Stepwise substitutions in an antibody Fv against a Roadblock/LAMTOR2 domain protein

The surface this antibody covers is mostly helical, with a short stretch of adjoining loop, and it mixes isoleucines and leucines with lysines and acidic residues. It belongs to a Roadblock/LAMTOR2 domain-containing protein from a Patescibacteria bacterium. Every structure and binding outcome described here comes from computation, with no experimental measurement behind it.

Target sequence: MNQEAKEKKEKFQKIILSIITELIEPKKICVIVLANGRYVGIKTTEKDEEKLLKDGLFNNIKKTIVDISNKIYGKGTVTINLRGTF

Starting Fv: VH: EVKLVESGGGLVKLGGSLKLSCAASGFTFSSYGMSWVRQTPEKRLELVAAITKRGRTTYYPDTVKGLFTISRDNAKNTLYLQMSRLKSEDTALYYCTRGGSPTNPYVGLAYWGQGTSVTVSS VL: DIVLTQSTSSLSASLGDRVTITCRASQDIIGFLSWYQQRPDGTVKLLIYYASNLHSGVPSRFSGSGSGTDYSLTITNLEQEDIATYFCQQSLIPQELTFGGGTKLEIK

Numbering runs sequentially along each chain. Antibody residues carry a VH or VL label, and unlabelled residues belong to the target. Each mutant is compared with the parent, meaning the best design so far. The first parent is the starting Fv, which the calculation cannot place reliably on the target.

1. VH Y59H exchanges a CDR-H2 tyrosine, whose contacts are unknown, for a smaller and more polar ring. Predicted affinity is about the same. The mutant's placement is as uncertain as the parent's, and the substitution is not kept.

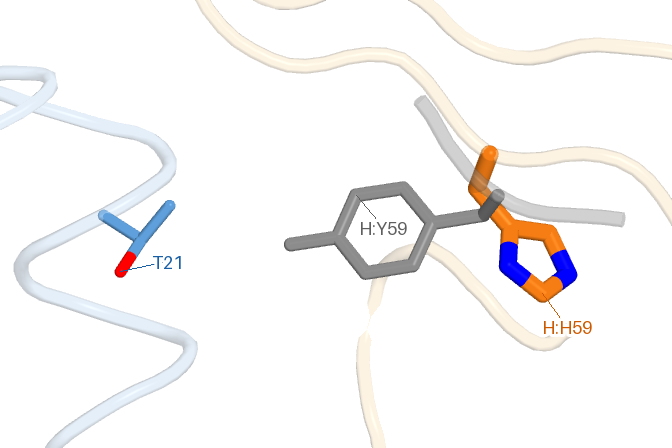
VH Y59H near target T21, with the old side chain in gray, the new one in orange and target residues in blue. Dashes in these pictures mark polar contacts in a single prediction; some don't hold up in repeat predictions, and the text doesn't count them.

2. VH P105L puts leucine in place of a CDR-H3 proline with no established partner. The mutant is predicted to bind more weakly and is dropped. Proline restricts the backbone, so losing it may loosen the loop, although there is no dependable complex in which to check this.

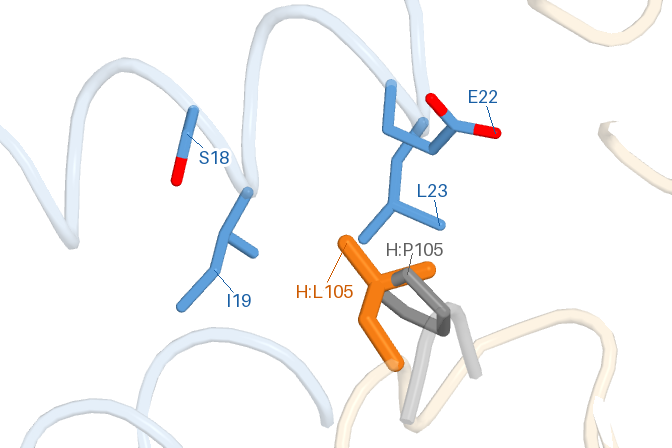
VH P105L with target residues S18, I19, E22 and L23.

3. VH T103W replaces a small CDR-H3 threonine, also without assignable contacts, with the largest aromatic side chain. The substitution is predicted to be harmless but brings no gain. The extra bulk does not settle the Fv onto a site, and the parent stays.

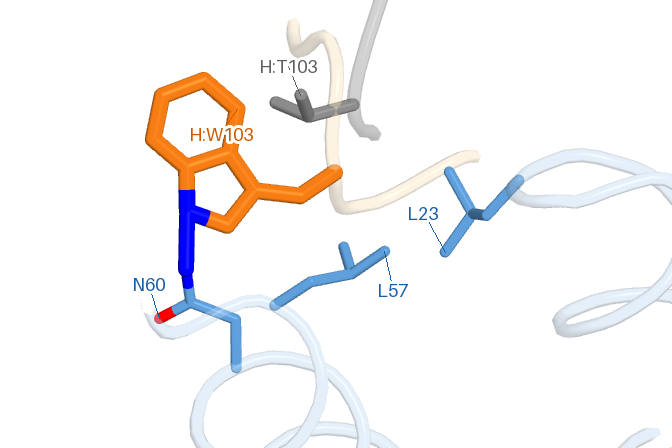
VH T103W beside target L23, L57 and N60.

4. VH Y106F removes the hydroxyl from a CDR-H3 tyrosine whose partners are undefined. The calculation disfavors the mutant, so it is discarded. The binding mode remains unresolved, and no contact can be cited to explain the decline.

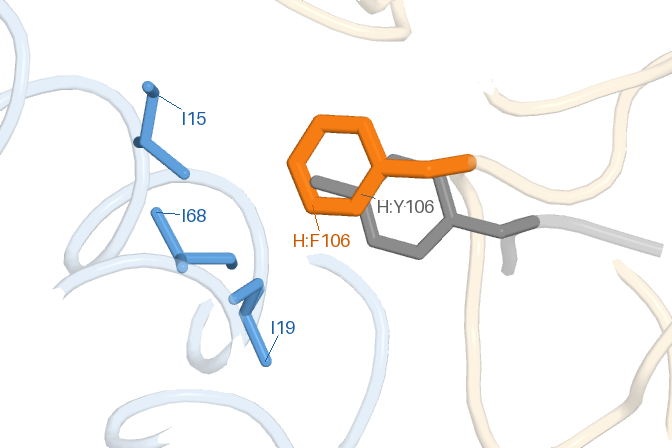
Close-up of VH Y106F and target I15, I19 and I68.

5. VH T52D introduces a negative charge in CDR-H2, where the original threonine has no known contact. This is predicted to diminish binding, and threonine stays. Aspartate could be unwelcome near the target's glutamates, but that is conjecture while the Fv's position is uncertain.

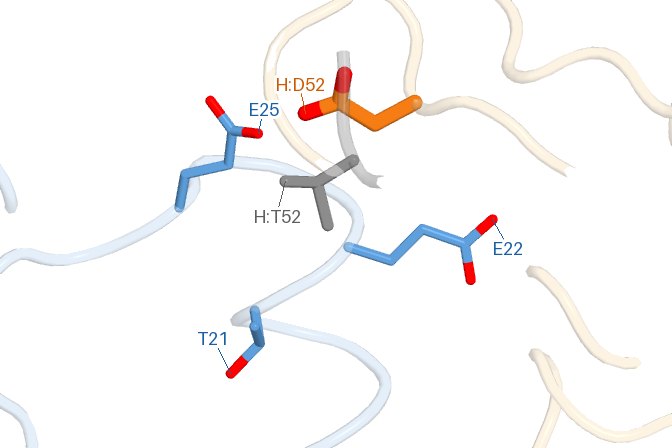
VH T52D alongside target T21, E22 and E25.

6. VH R54N trades a long, positive CDR-H2 side chain for a short, neutral amide. What the arginine touches cannot be specified. Predicted affinity is lower, and the mutant is set aside. Lost charge or lost reach might matter, but the model is too ambiguous to say.

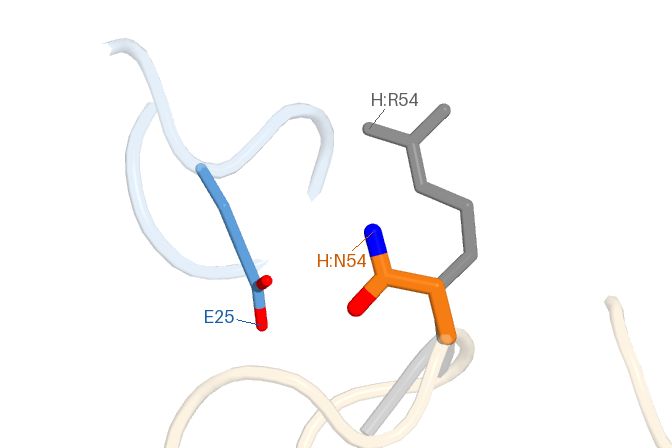
VH R54N near target E25, with the old binder superimposed on the new pose.

7. VH T103Y places an aromatic ring bearing a hydroxyl at the CDR-H3 threonine, whose contacts are still undefined. Predicted binding is essentially unchanged, so the parent is retained. As with tryptophan, the larger side chain yields no trustworthy interface.

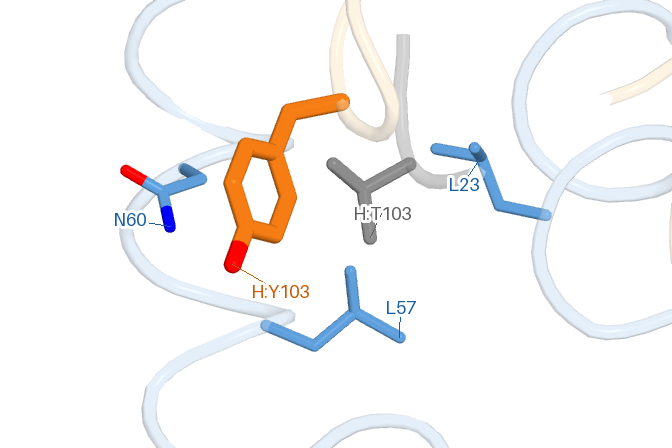
VH T103Y with target L23, L57 and N60.

8. VH P105T replaces the CDR-H3 proline, still without an identified partner, with a small polar residue. The substitution is predicted to be harmful and is not adopted. No clear complex emerges, but setbacks with both leucine and threonine suggest that proline's own shape or rigidity matters.

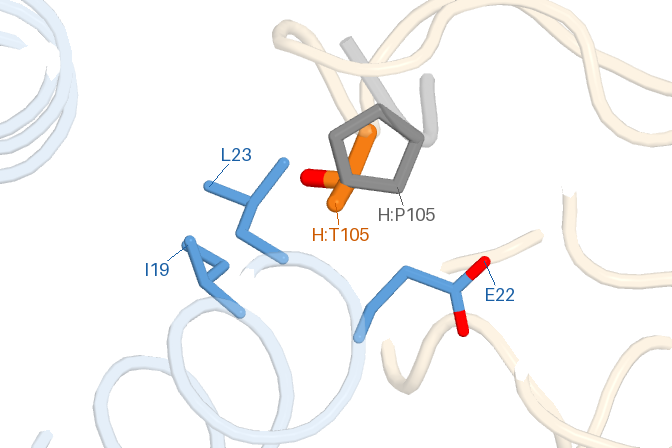
VH P105T next to target I19, E22 and L23.

9. VH R56D reverses the charge of a CDR-H2 arginine whose contacts cannot be read from the parent. The mutant is predicted to bind more weakly, and arginine remains. Placement is again doubtful, though the result echoes the other aspartate tried in this loop.

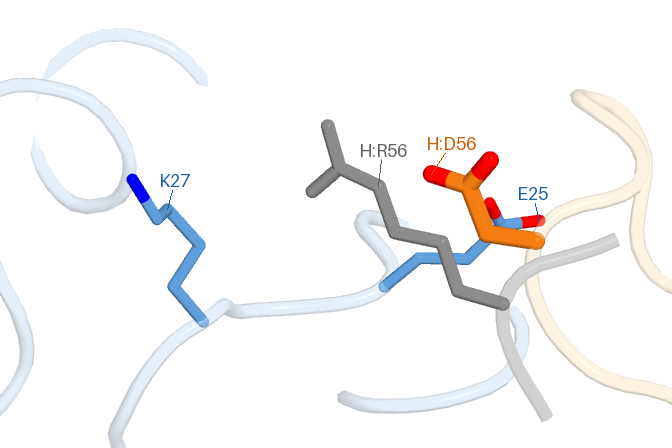
Close-up of VH R56D and target E25 and K27.

10. VH Y59L swaps the CDR-H2 tyrosine, which has no assigned contact, for a branched aliphatic residue. Predicted affinity falls, and the parent stands. Without a reliable interface, it is unclear why leucine fares worse than histidine.

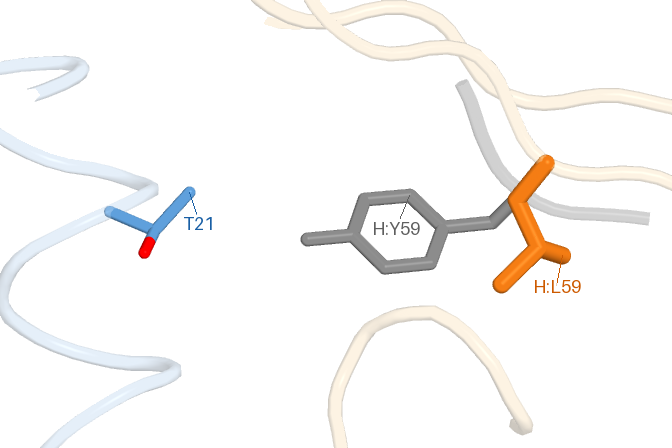
VH Y59L beside target T21.

11. VH Y106L exchanges the CDR-H3 tyrosine, whose partners remain unknown, for a smaller, nonaromatic side chain. The mutant is predicted to bind more tightly and becomes the parent. The Fv now adopts a well-defined position, with VH L106 resting against T64 on a target helix. Since phenylalanine was disfavored, removing the hydroxyl is unlikely to be the explanation. Leucine's compact, branched shape probably fits this surface better than a flat ring.

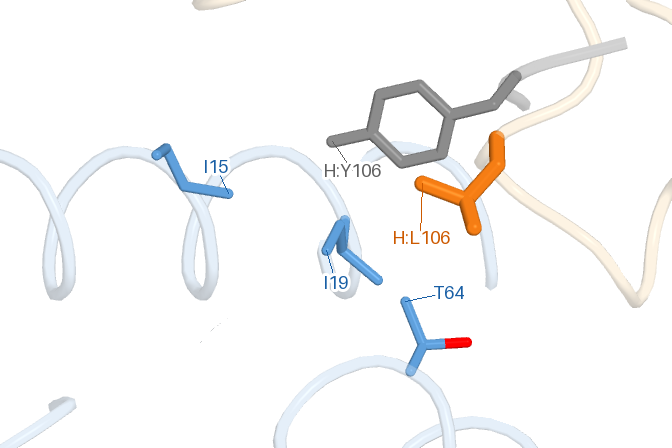
VH Y106L with target I15, I19 and T64.

12. VH G99R adds a long, positive side chain at the base of CDR-H3, where glycine makes no persistent contact with the target. The substitution is predicted to boost binding and is carried forward with VH Y106L. VH R99 forms a salt bridge with the helical residue E22. Elsewhere, VH T57 comes to lie against T21, while VH K53 loses its packing against I24. The likely source of the gain is the new charge pair, made from a position that previously had no side chain to offer.

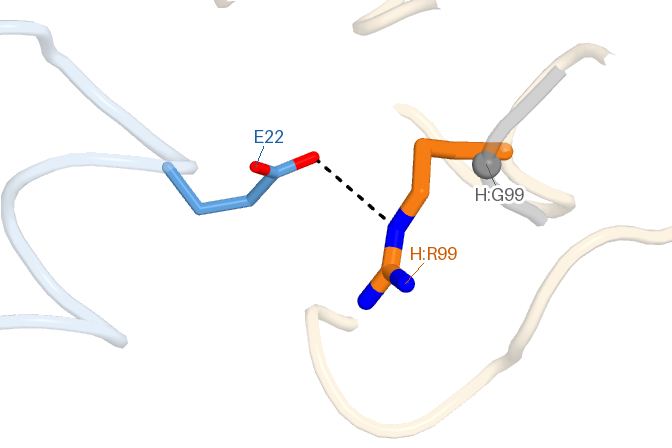
VH G99R and target E22.

13. VH Y59A cuts back to a methyl group a CDR-H2 tyrosine that only grazes T21 in the current parent. The substitution is predicted to be neutral and is not kept. Alanine has no lasting target contact, while VL I93 gains packing against I15 and VL E96 forms a salt bridge with K14. The ring may contribute little, or these gains may offset its loss. Either reading fits the histidine result, but neither explains the earlier decline with leucine.

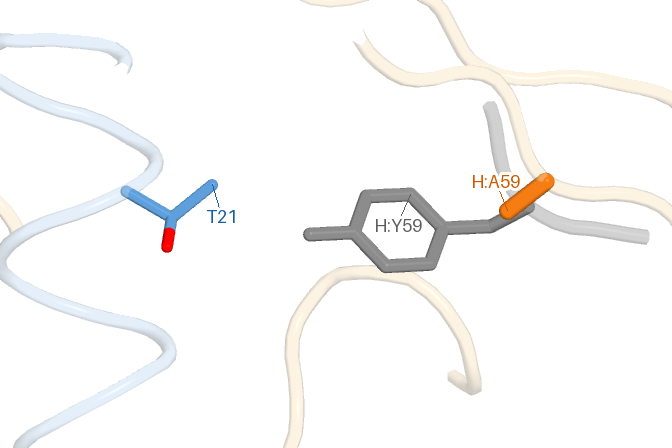
Close-up of VH Y59A and target T21.

14. VH R56D applies the CDR-H2 charge reversal to the current parent. Here the arginine lies against E25 in the target loop, hydrogen bonds to it through its own backbone and also bonds to the E25 backbone, while sitting near the similarly charged K51. Predicted affinity is lower, so arginine stays. Aspartate keeps the packing and the bond from its own backbone, but loses the bond to the E25 backbone, and VH T57 no longer touches T21. The unfavorable pairing with K51 gives way to one with E25. Repulsion from this direct neighbor, together with the lost bond, probably outweighs any relief, which agrees with the earlier result for this substitution.

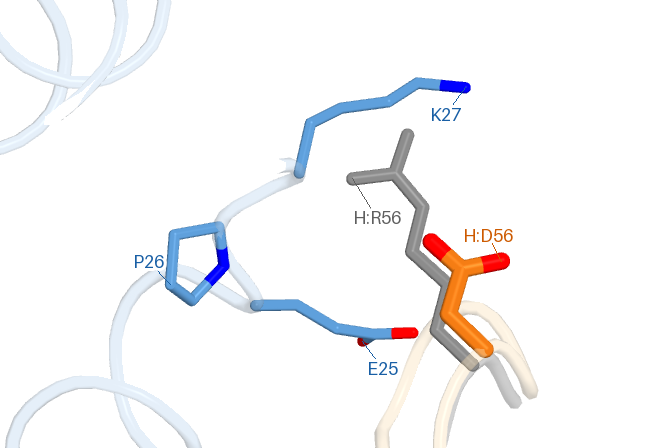
VH R56D alongside target E25, P26 and K27.

15. VL P94I replaces a CDR-L3 proline that rests against the helical residue S18. The mutant is predicted to bind much more tightly and becomes the parent. VL I94 packs against S18, I19 and E22, and its backbone hydrogen bonds to S18. Nearby, VL I93 gains contact with I15, and VL Q95 bonds to the S18 backbone. VL Y50 switches from packing against K71 to hydrogen bonding with it, while VH K53 and VH G55 lose their backbone bonds to E25. Isoleucine supplies a larger hydrophobic side chain and the backbone NH that proline lacks, and together these probably let CDR-L3 lie more closely along the helix.

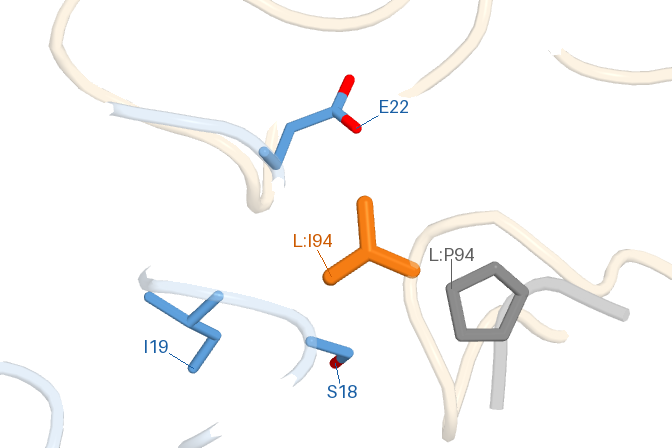
VL P94I with target S18, I19 and E22.

The best design overall is VH G99R/Y106L with VL P94I. Its predicted affinity is far higher than that of the starting Fv, and its interface is modelled with confidence.

Final Fv: VH: EVKLVESGGGLVKLGGSLKLSCAASGFTFSSYGMSWVRQTPEKRLELVAAITKRGRTTYYPDTVKGLFTISRDNAKNTLYLQMSRLKSEDTALYYCTRRGSPTNPLVGLAYWGQGTSVTVSS VL: DIVLTQSTSSLSASLGDRVTITCRASQDIIGFLSWYQQRPDGTVKLLIYYASNLHSGVPSRFSGSGSGTDYSLTITNLEQEDIATYFCQQSLIIQELTFGGGTKLEIK

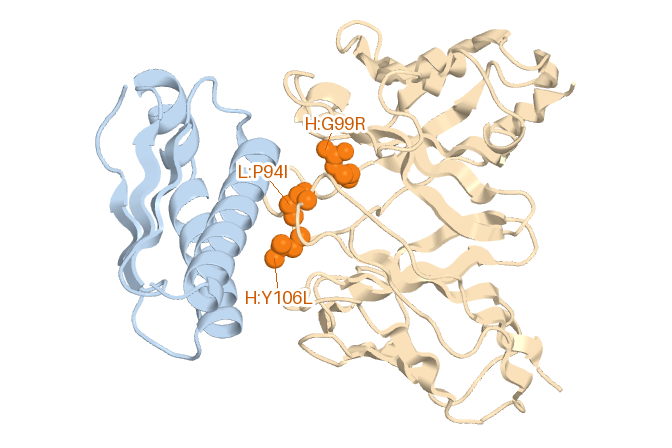
The whole final complex, with the target in pale blue, the binder in pale orange and side chains that differ from the start as orange spheres.

On the target's helices, the predictions favor well-fitted hydrophobic side chains around a charge pair. Leucine is preferred to tyrosine or phenylalanine at VH 106, against T64. Isoleucine at VL 94 covers S18, I19 and E22 and makes a backbone hydrogen bond, and arginine at VH 99 pairs with E22. Proline is worth keeping at VH 105, where it touches I19, E22 and L23, even though replacing proline is favored at VL 94.

At the target loop, the predictions favor hydrogen-bonding side chains. VH T52, R54 and R56 all engage E25, and the arginines are preferred to the replacements tried despite nearby target lysines. On the other side of the site, VL I30, F32, L92 and I93 together cover K11, K14, I15, I68, K71 and I72, while VL Y50 hydrogen bonds to D67 and K71. These light-chain positions were not varied, so their individual importance is untested.

The calculations argue against aspartate at VH 52 or 56, asparagine at VH 54, leucine or threonine at VH 105, and leucine at VH 59, and they show no benefit from aromatic bulk at VH 103. Apart from the one at VH 56, these preferences come only from models with uncertain placement and deserve more caution.